Interface edits in a minibinder designed against a Roadblock/LAMTOR2 domain

The target sequence, from a Deferribacterales Roadblock/LAMTOR2 domain-containing protein, was: MFKKIINRIFEAVDGLKLFAIFDKDGIIVDKVEVSDRTAEELAAEFSSVLRYIDKVTTYLVTGKMQKMLIDCGEEIFYLHKLNNFYYIVALLDRNAIIGKLKFYIKYFERDFKREFDID

The starting 94-residue binder was: MREFLKGLSPEMRRIFERMLEKIEEYLENGDYPQAWDEAMELMATLLEEAERENGEDSDEIREEFLDFVEELEEEFEEDPEEAIRKFLDYLRSA

Predicted complex (target, then binder):
Amino acid sequence: MFKKIINRIFEAVDGLKLFAIFDKDGIIVDKVEVSDRTAEELAAEFSSVLRYIDKVTTYLVTGKMQKMLIDCGEEIFYLHKLNNFYYIVALLDRNAIIGKLKFYIKYFERDFKREFDID
Amino acid sequence: MREFLKGLSPEMRRIFERMLEKIEEYLENGDYPQAWDEAMELMATLLEEAERENGEDSDEIREEFLDFVEELEEEFEEDPEEAIRKFLDYLRSA
């Protein structure tokens, strides 16, 4: 399970409020939440957004979306593609150092992918 | 880590140098949170490159990167300017 890794990222990244792994259909694989928002809500909405982005990038004949930052002022959403089937969504408050989140996601990315290969 | 930095491709070297210049610009302006954000972005970029080049053999490099980041993170909380200078000095000496 991914819970131990997600908890370590929470410990390392101040301002992180939600971190979830979900599939392209919006189904949660694992999550940690310290926000009133739920991972299920974010995964459902962002899986739809990701499908539309895929249509756009396919139409433009460009590469697949890898990362997306949505800065809404008080809240920041970060989407990270793990592979063709799985994604990360993270919710950050406005004071978080986003670069730290990106670093720790990359640091643990191999571990996330190894867990998928087992499954 | 220094051995990895010496072997960067020409394309990655240009990206690396451009990001260091941006970090230094933030530092000179006293924009320490922004400098740190860019520094962490650079480390994420280098980690991605290390994994791409070494695949399964990147575990030692990843641990070296983590140790470096964690040490400087502690320093950043006490003295942001000094932490950024140490970051730049270390990476530029490669």

The site centred on the target helix running from Ile98 to Arg110 and the loop before it. The binder's third and fourth helices lay across this stretch, which mixes aromatic side chains (Phe103, Tyr104, Tyr107) with positive ones (Lys100, Lys102, Lys106, Arg110). All structures and outcomes here were computed, not measured. Each variant carried edits to the binder and was compared with the baseline, the best design up to that point.

Glu41→Asp + Glu73→Arg lowered predicted affinity. The shorter Asp41 kept the salt bridge to target Lys102 but no longer lay against its side chain. Arg73 replaced a salt bridge to target Lys100 with two neighbouring positive charges, a plausible penalty. Binder Glu48 also lost its bridge to target Lys106, while binder Glu70 gained a hydrogen bond to target Tyr104.

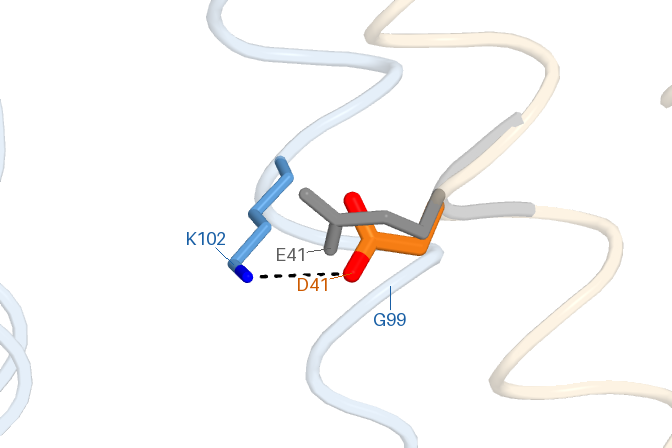
Glu41→Asp beside target Gly99 and Lys102, with the old side chain gray, the new one orange and target residues blue. The close-ups each come from a single predicted structure, whose polar contacts are dashed; a bond that most other predictions lack is treated as absent in the text.

Glu51→Asp + Asp59→Gln + Arg62→Ala + Leu66→Met left predicted affinity about the same, and the baseline stood. Gln59 gave up a salt bridge to target Arg110, but Asp51 formed one. Ala62 removed a positive charge near that arginine, and Met66 added contact with target Phe103. The bridge from binder Glu48 to target Lys106 was lost, so gains and losses may have cancelled.

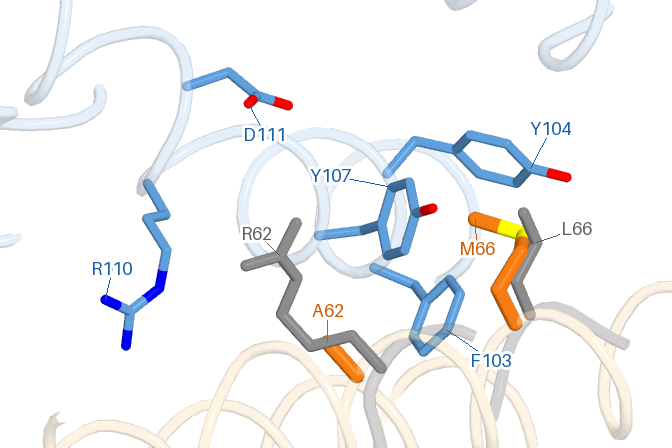
Leu66→Met and Arg62→Ala with target Phe103, Tyr104, Tyr107 and Arg110.

With Met40→Lys + Glu51→Phe, predicted affinity was far lower. The complex could not be modelled reliably, leaving the new contacts unknown. Met40 had rested against target Gly99, Lys100 and Phe103, where a lysine would probably bring a poorly tolerated charge. Phe51 also removed an acid from a largely positive region.

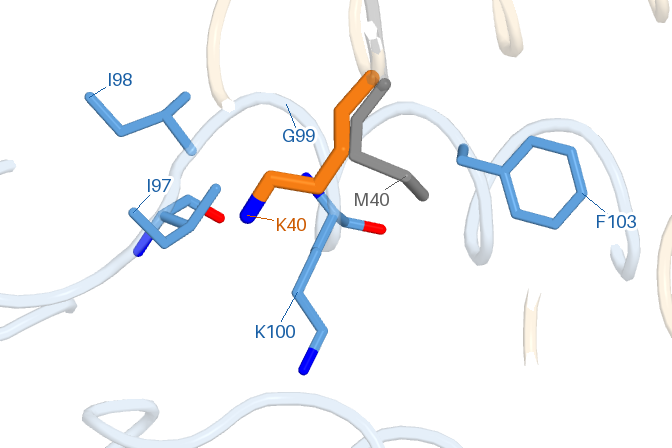
Met40→Lys laid onto the earlier design's pose, near target Gly99, Lys100 and Phe103.

Predicted affinity was lower for Met43→Trp + Glu56→Trp. Trp43 touched target Phe103 as methionine had, and loop position 56 still only grazed target Arg110. The large rings thus found no new partners, and binder Glu48 lost its bridge to target Lys106. These modest changes did not clearly explain the result.

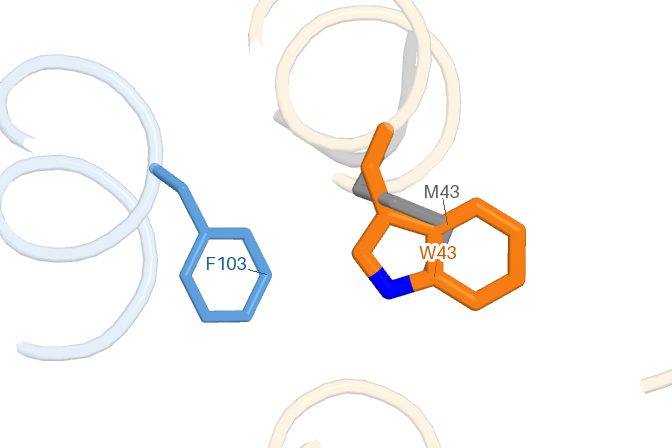
Met43→Trp next to target Phe103.

Glu48→Asn + Val69→Met gave far lower predicted affinity. Glu48 had formed salt bridges with target Lys67 and Lys106, whereas neutral Asn48 offered only a hydrogen bond and close contact to Lys106. Met69, though longer than valine, largely lost touch with target Phe103, and binder Glu73 no longer lay against target Lys100. Both charge pairing and nonpolar fit appeared to suffer.

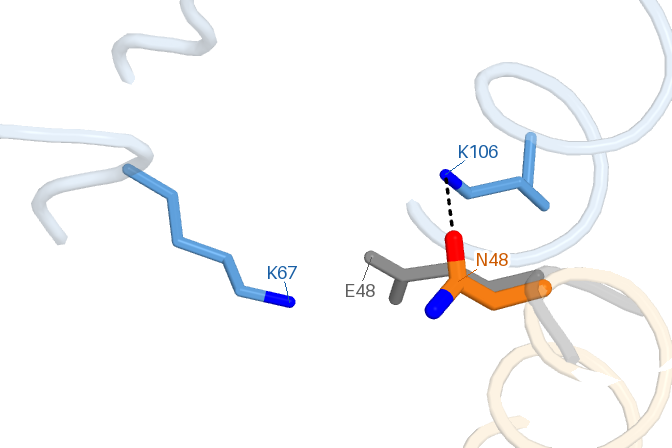
Glu48→Asn with target Lys67 and Lys106.

For Glu41→Gln + Leu47→Glu + Glu51→Tyr + Glu70→Val, predicted affinity was far lower. Gln41 reduced the salt bridge with target Lys102 to a hydrogen bond. Glu47 set a carboxylate against target Phe103, Lys106 and Tyr107 without forming a salt bridge, probably a costly way to shield a charge from water. Tyr51 and Val70 made only glancing contact with the target.

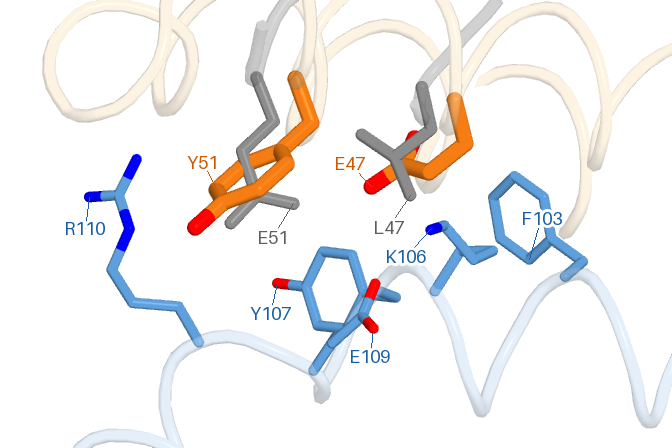
Leu47→Glu and Glu51→Tyr with target Phe103, Lys106, Tyr107, Glu109 and Arg110.

Arg62→Phe + Phe65→Ile raised predicted affinity, and this variant became the baseline. Phe62 kept the contact with target Tyr107 while removing a positive charge beside target Arg110, and Ile65 maintained contact with target Phe103. Binder Glu51 took over the bridge to target Lys106 from Glu48, while binder Glu63 and Glu73 lost some side-chain packing. Alanine had also removed the charge at 62, in a variant with no net gain, so the aromatic ring may have mattered. Neither edit was tested alone.

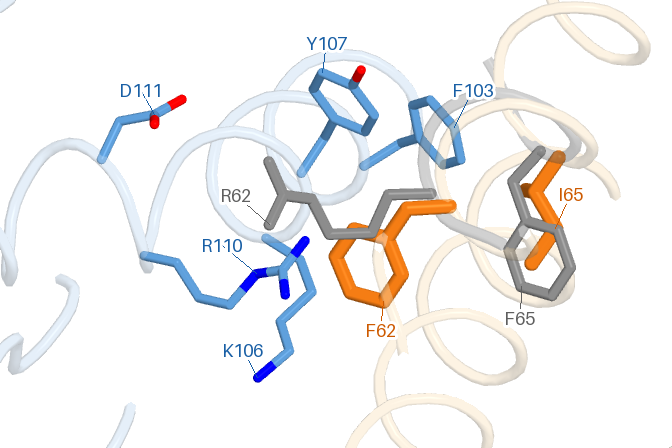
Arg62→Phe and Phe65→Ile with target Phe103, Tyr107 and Arg110.

Met43→Ser + Ile65→Leu + Leu66→Thr + Glu73→Arg had far lower predicted affinity. The binder settled in a different position. Ser43 still touched target Phe103, but Leu65 left the interface and Thr66 exchanged the target's aromatic cluster for Lys106. Arg73 moved from target Lys100 to Tyr107 and Asp111. Smaller, polar side chains in the nonpolar centre, together with the reversed charge, may have unseated the original arrangement.

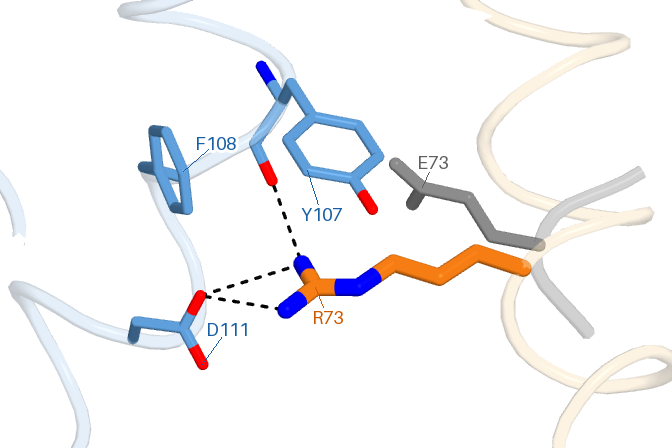
Glu73→Arg with target Tyr107, Phe108 and Asp111, the old binder laid onto the new pose.

Predicted affinity was also far lower with Met43→Gly + Glu48→Ala + Ser58→Ala + Glu70→Gln. The binder again shifted. Gly43, lacking a side chain, scarcely reached target Phe103, and Ala48 lay by target Gly99, having lost the bridge to Lys67. Positions 58 and 70 were peripheral before and after, making the first two edits the likelier causes.

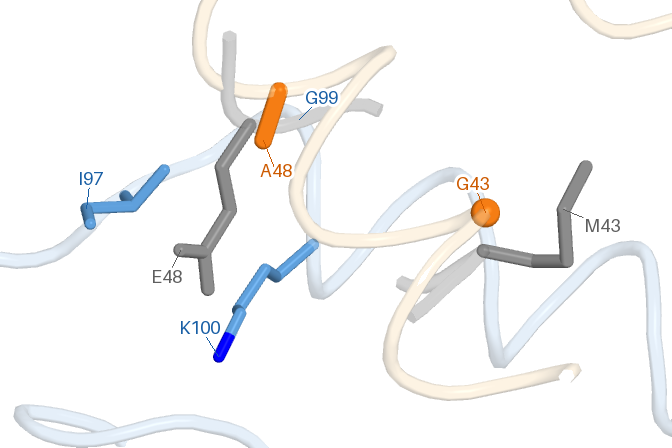
Glu48→Ala and Met43→Gly with target Ile97, Gly99 and Lys100, the old binder laid onto the new pose.

Pro33→Ala + Asp37→Asn + Glu41→Gln + Leu47→Lys left predicted affinity far lower. No dependable binding geometry emerged. The edits neutralised Asp37, which had hydrogen-bonded to the target's Gly99 backbone, and Glu41, the partner of target Lys102. They also put a positive charge where leucine had met target Phe103, Lys106 and Tyr107. Pro33 had only brushed target Ile97.

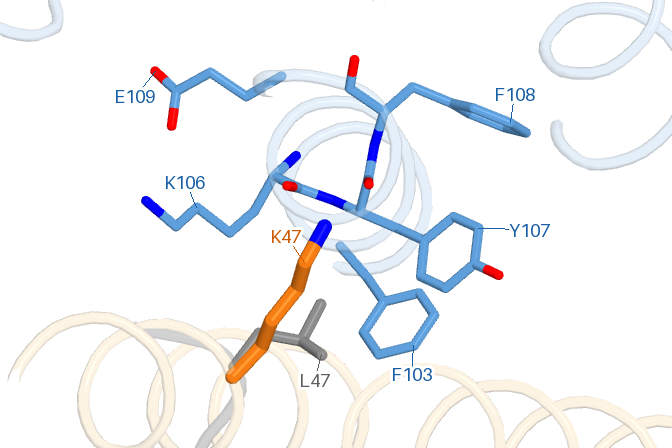
Leu47→Lys laid onto the earlier design's pose, near target Phe103, Lys106 and Tyr107.

With Lys22→Glu + Pro33→Arg + Glu71→Arg + Glu73→Asp, predicted affinity was higher, and the variant replaced the baseline. Arg33 lay against target Ile97 and hydrogen-bonded to the backbone of target Asn95. Asp73 kept the bridge to target Lys100 but lost a hydrogen bond to Tyr104, and positions 22 and 71 had no lasting target contact. Binder Met40 lost contact with target Phe103, and binder Glu77 came near the similarly charged target Asp14. Arg33's hold on the loop was the clearest addition, although its contribution was not isolated.

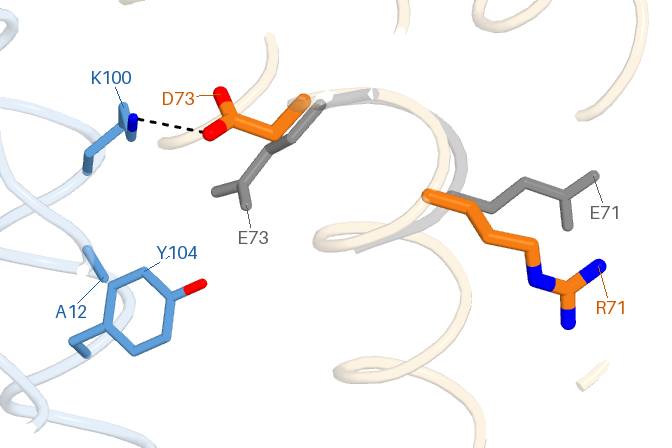
Glu73→Asp and Glu71→Arg with target Ala12, Lys100 and Tyr104.

Asp37→Phe + Met43→Trp resulted in far lower predicted affinity. The binder could not be placed with confidence. Aspartate suits the start of a helix, where backbone NH groups such as that of target Gly99 need an acceptor, and phenylalanine cannot supply one. Trp43 had already appeared in a variant with lower predicted affinity, so both edits may have contributed.

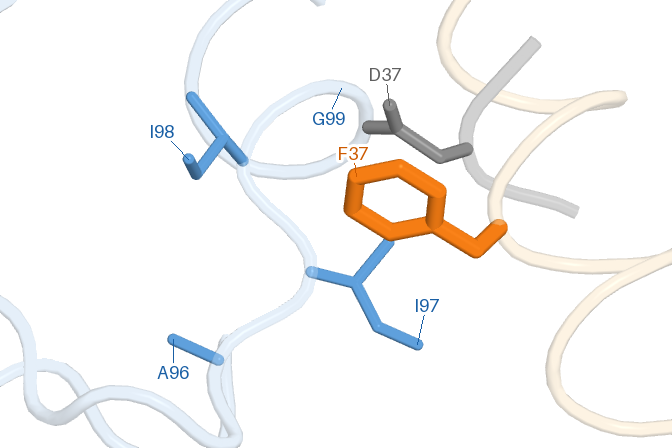
Asp37→Phe with target Ala96, Ile97, Ile98 and Gly99.

Predicted affinity fell with Glu41→Gln + Phe62→Val. Gln41 again made a hydrogen bond to target Lys102 in place of a salt bridge. The smaller Val62 touched target Tyr107 but not Arg110, whereas the phenyl ring had reached both. The bridge to target Lys106 passed from binder Glu51 back to Glu48, and binder Glu63 regained packing against target Tyr107, evidently without making up the difference.

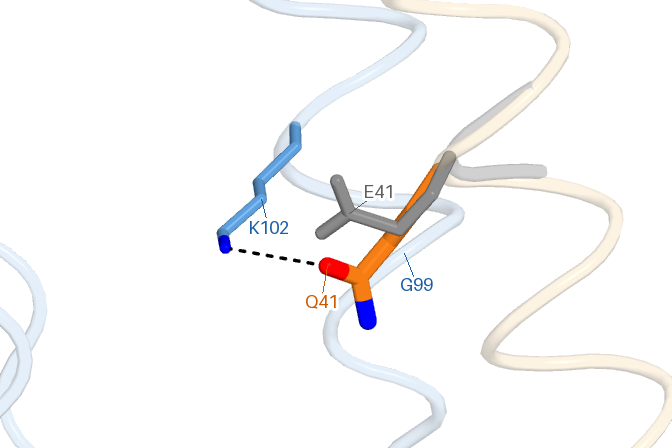
Glu41→Gln beside target Gly99 and Lys102.

Gln34→Glu + Asp59→Glu made no clear difference to predicted affinity and was not kept. Position 34 stayed out of contact, while Glu59 lost the salt bridge to target Arg110 despite retaining its charge. That bridge seemed dispensable, perhaps because binder Glu51 also paired with the arginine in the baseline.

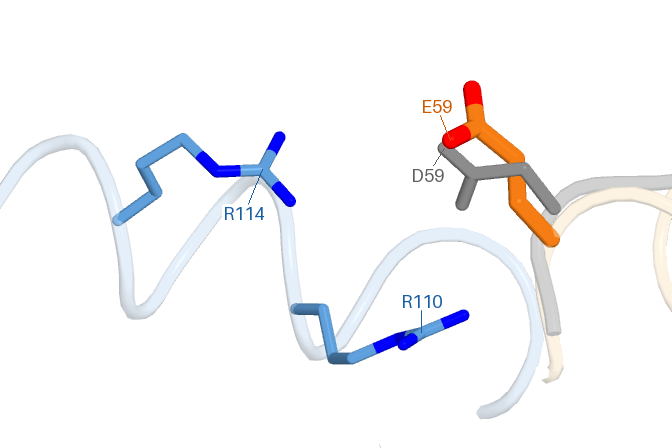
Asp59→Glu with target Arg110 and Arg114.

Glu41→Asn + Met43→Gln + Glu51→Gly + Phe76→Gln gave far lower predicted affinity. The modelled placement was too uncertain to interpret. The edits removed acids that had paired with target Lys102, Lys106 and Arg110, and made a neighbour of target Phe103 polar. Phe76 had been marginal to the interface, but its loss, or a glycine in the third helix, could have disturbed the binder's own fold.

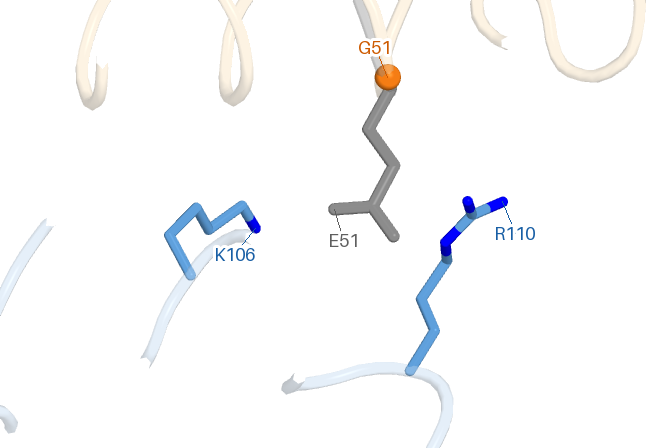
Glu51→Gly laid onto the earlier design's pose, near target Lys106 and Arg110.

For Glu41→Pro + Leu47→Gly + Leu66→Ile + Asp73→Asn, predicted affinity was far lower. Here too no trustworthy complex was obtained. Proline and glycine both tend to destabilise helices, and they removed the partner of target Lys102 and a side chain spanning target Phe103, Lys106 and Tyr107. Asn73 dropped the charge facing target Lys100. The milder Ile66 edit could not be judged separately.

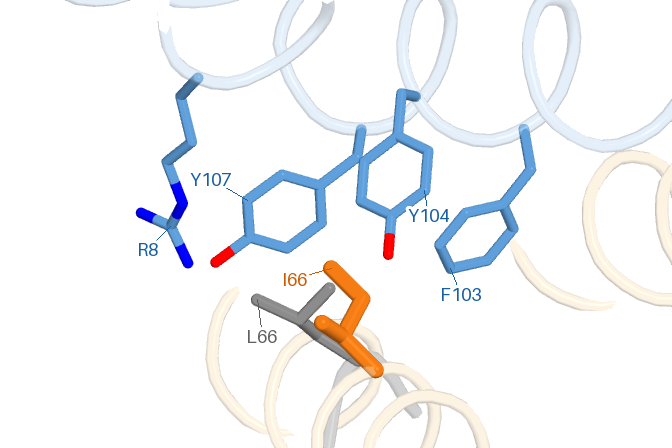
Leu66→Ile laid onto the earlier design's pose, near target Arg8, Phe103, Tyr104 and Tyr107.

The best design overall combined Arg62→Phe + Phe65→Ile with Lys22→Glu + Pro33→Arg + Glu71→Arg + Glu73→Asp. Its interface was confidently modelled, and its predicted affinity was higher than that of the starting binder.

Its sequence was: MREFLKGLSPEMRRIFERMLEEIEEYLENGDYRQAWDEAMELMATLLEEAERENGEDSDEIFEEILDFVERLDEEFEEDPEEAIRKFLDYLRSA

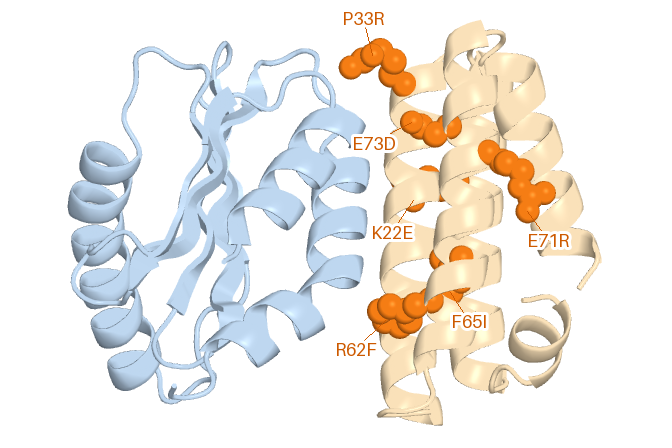
The whole final complex, with the target pale blue, the binder pale orange and side chains that differ from the start as orange spheres.

Because edits came in groups, preferences at single positions remained inferences. The predictions favoured a nonpolar centre, with binder Met43, Ala44, Leu47, Ile65, Leu66 and Val69 around target Phe103, Met40 over target Gly99 and Lys100, and Phe62 across target Tyr107 and Arg110. Around this centre they favoured acids: binder Glu41 for target Lys102, Glu48 for Lys67, Glu51 for Lys106 and Arg110, and an acid at 73 for Lys100. At the target's loop end, they favoured a small hydrogen-bond acceptor at binder position 37 and possibly arginine at 33, while position 59 looked tolerant. The changes to avoid, judging by the variants with lower predicted affinity, were charges at binder positions 40 and 47, tryptophan, glycine or polar residues at 43, loss of the acids at 41, 48 or 73, and glycine or proline within the third helix.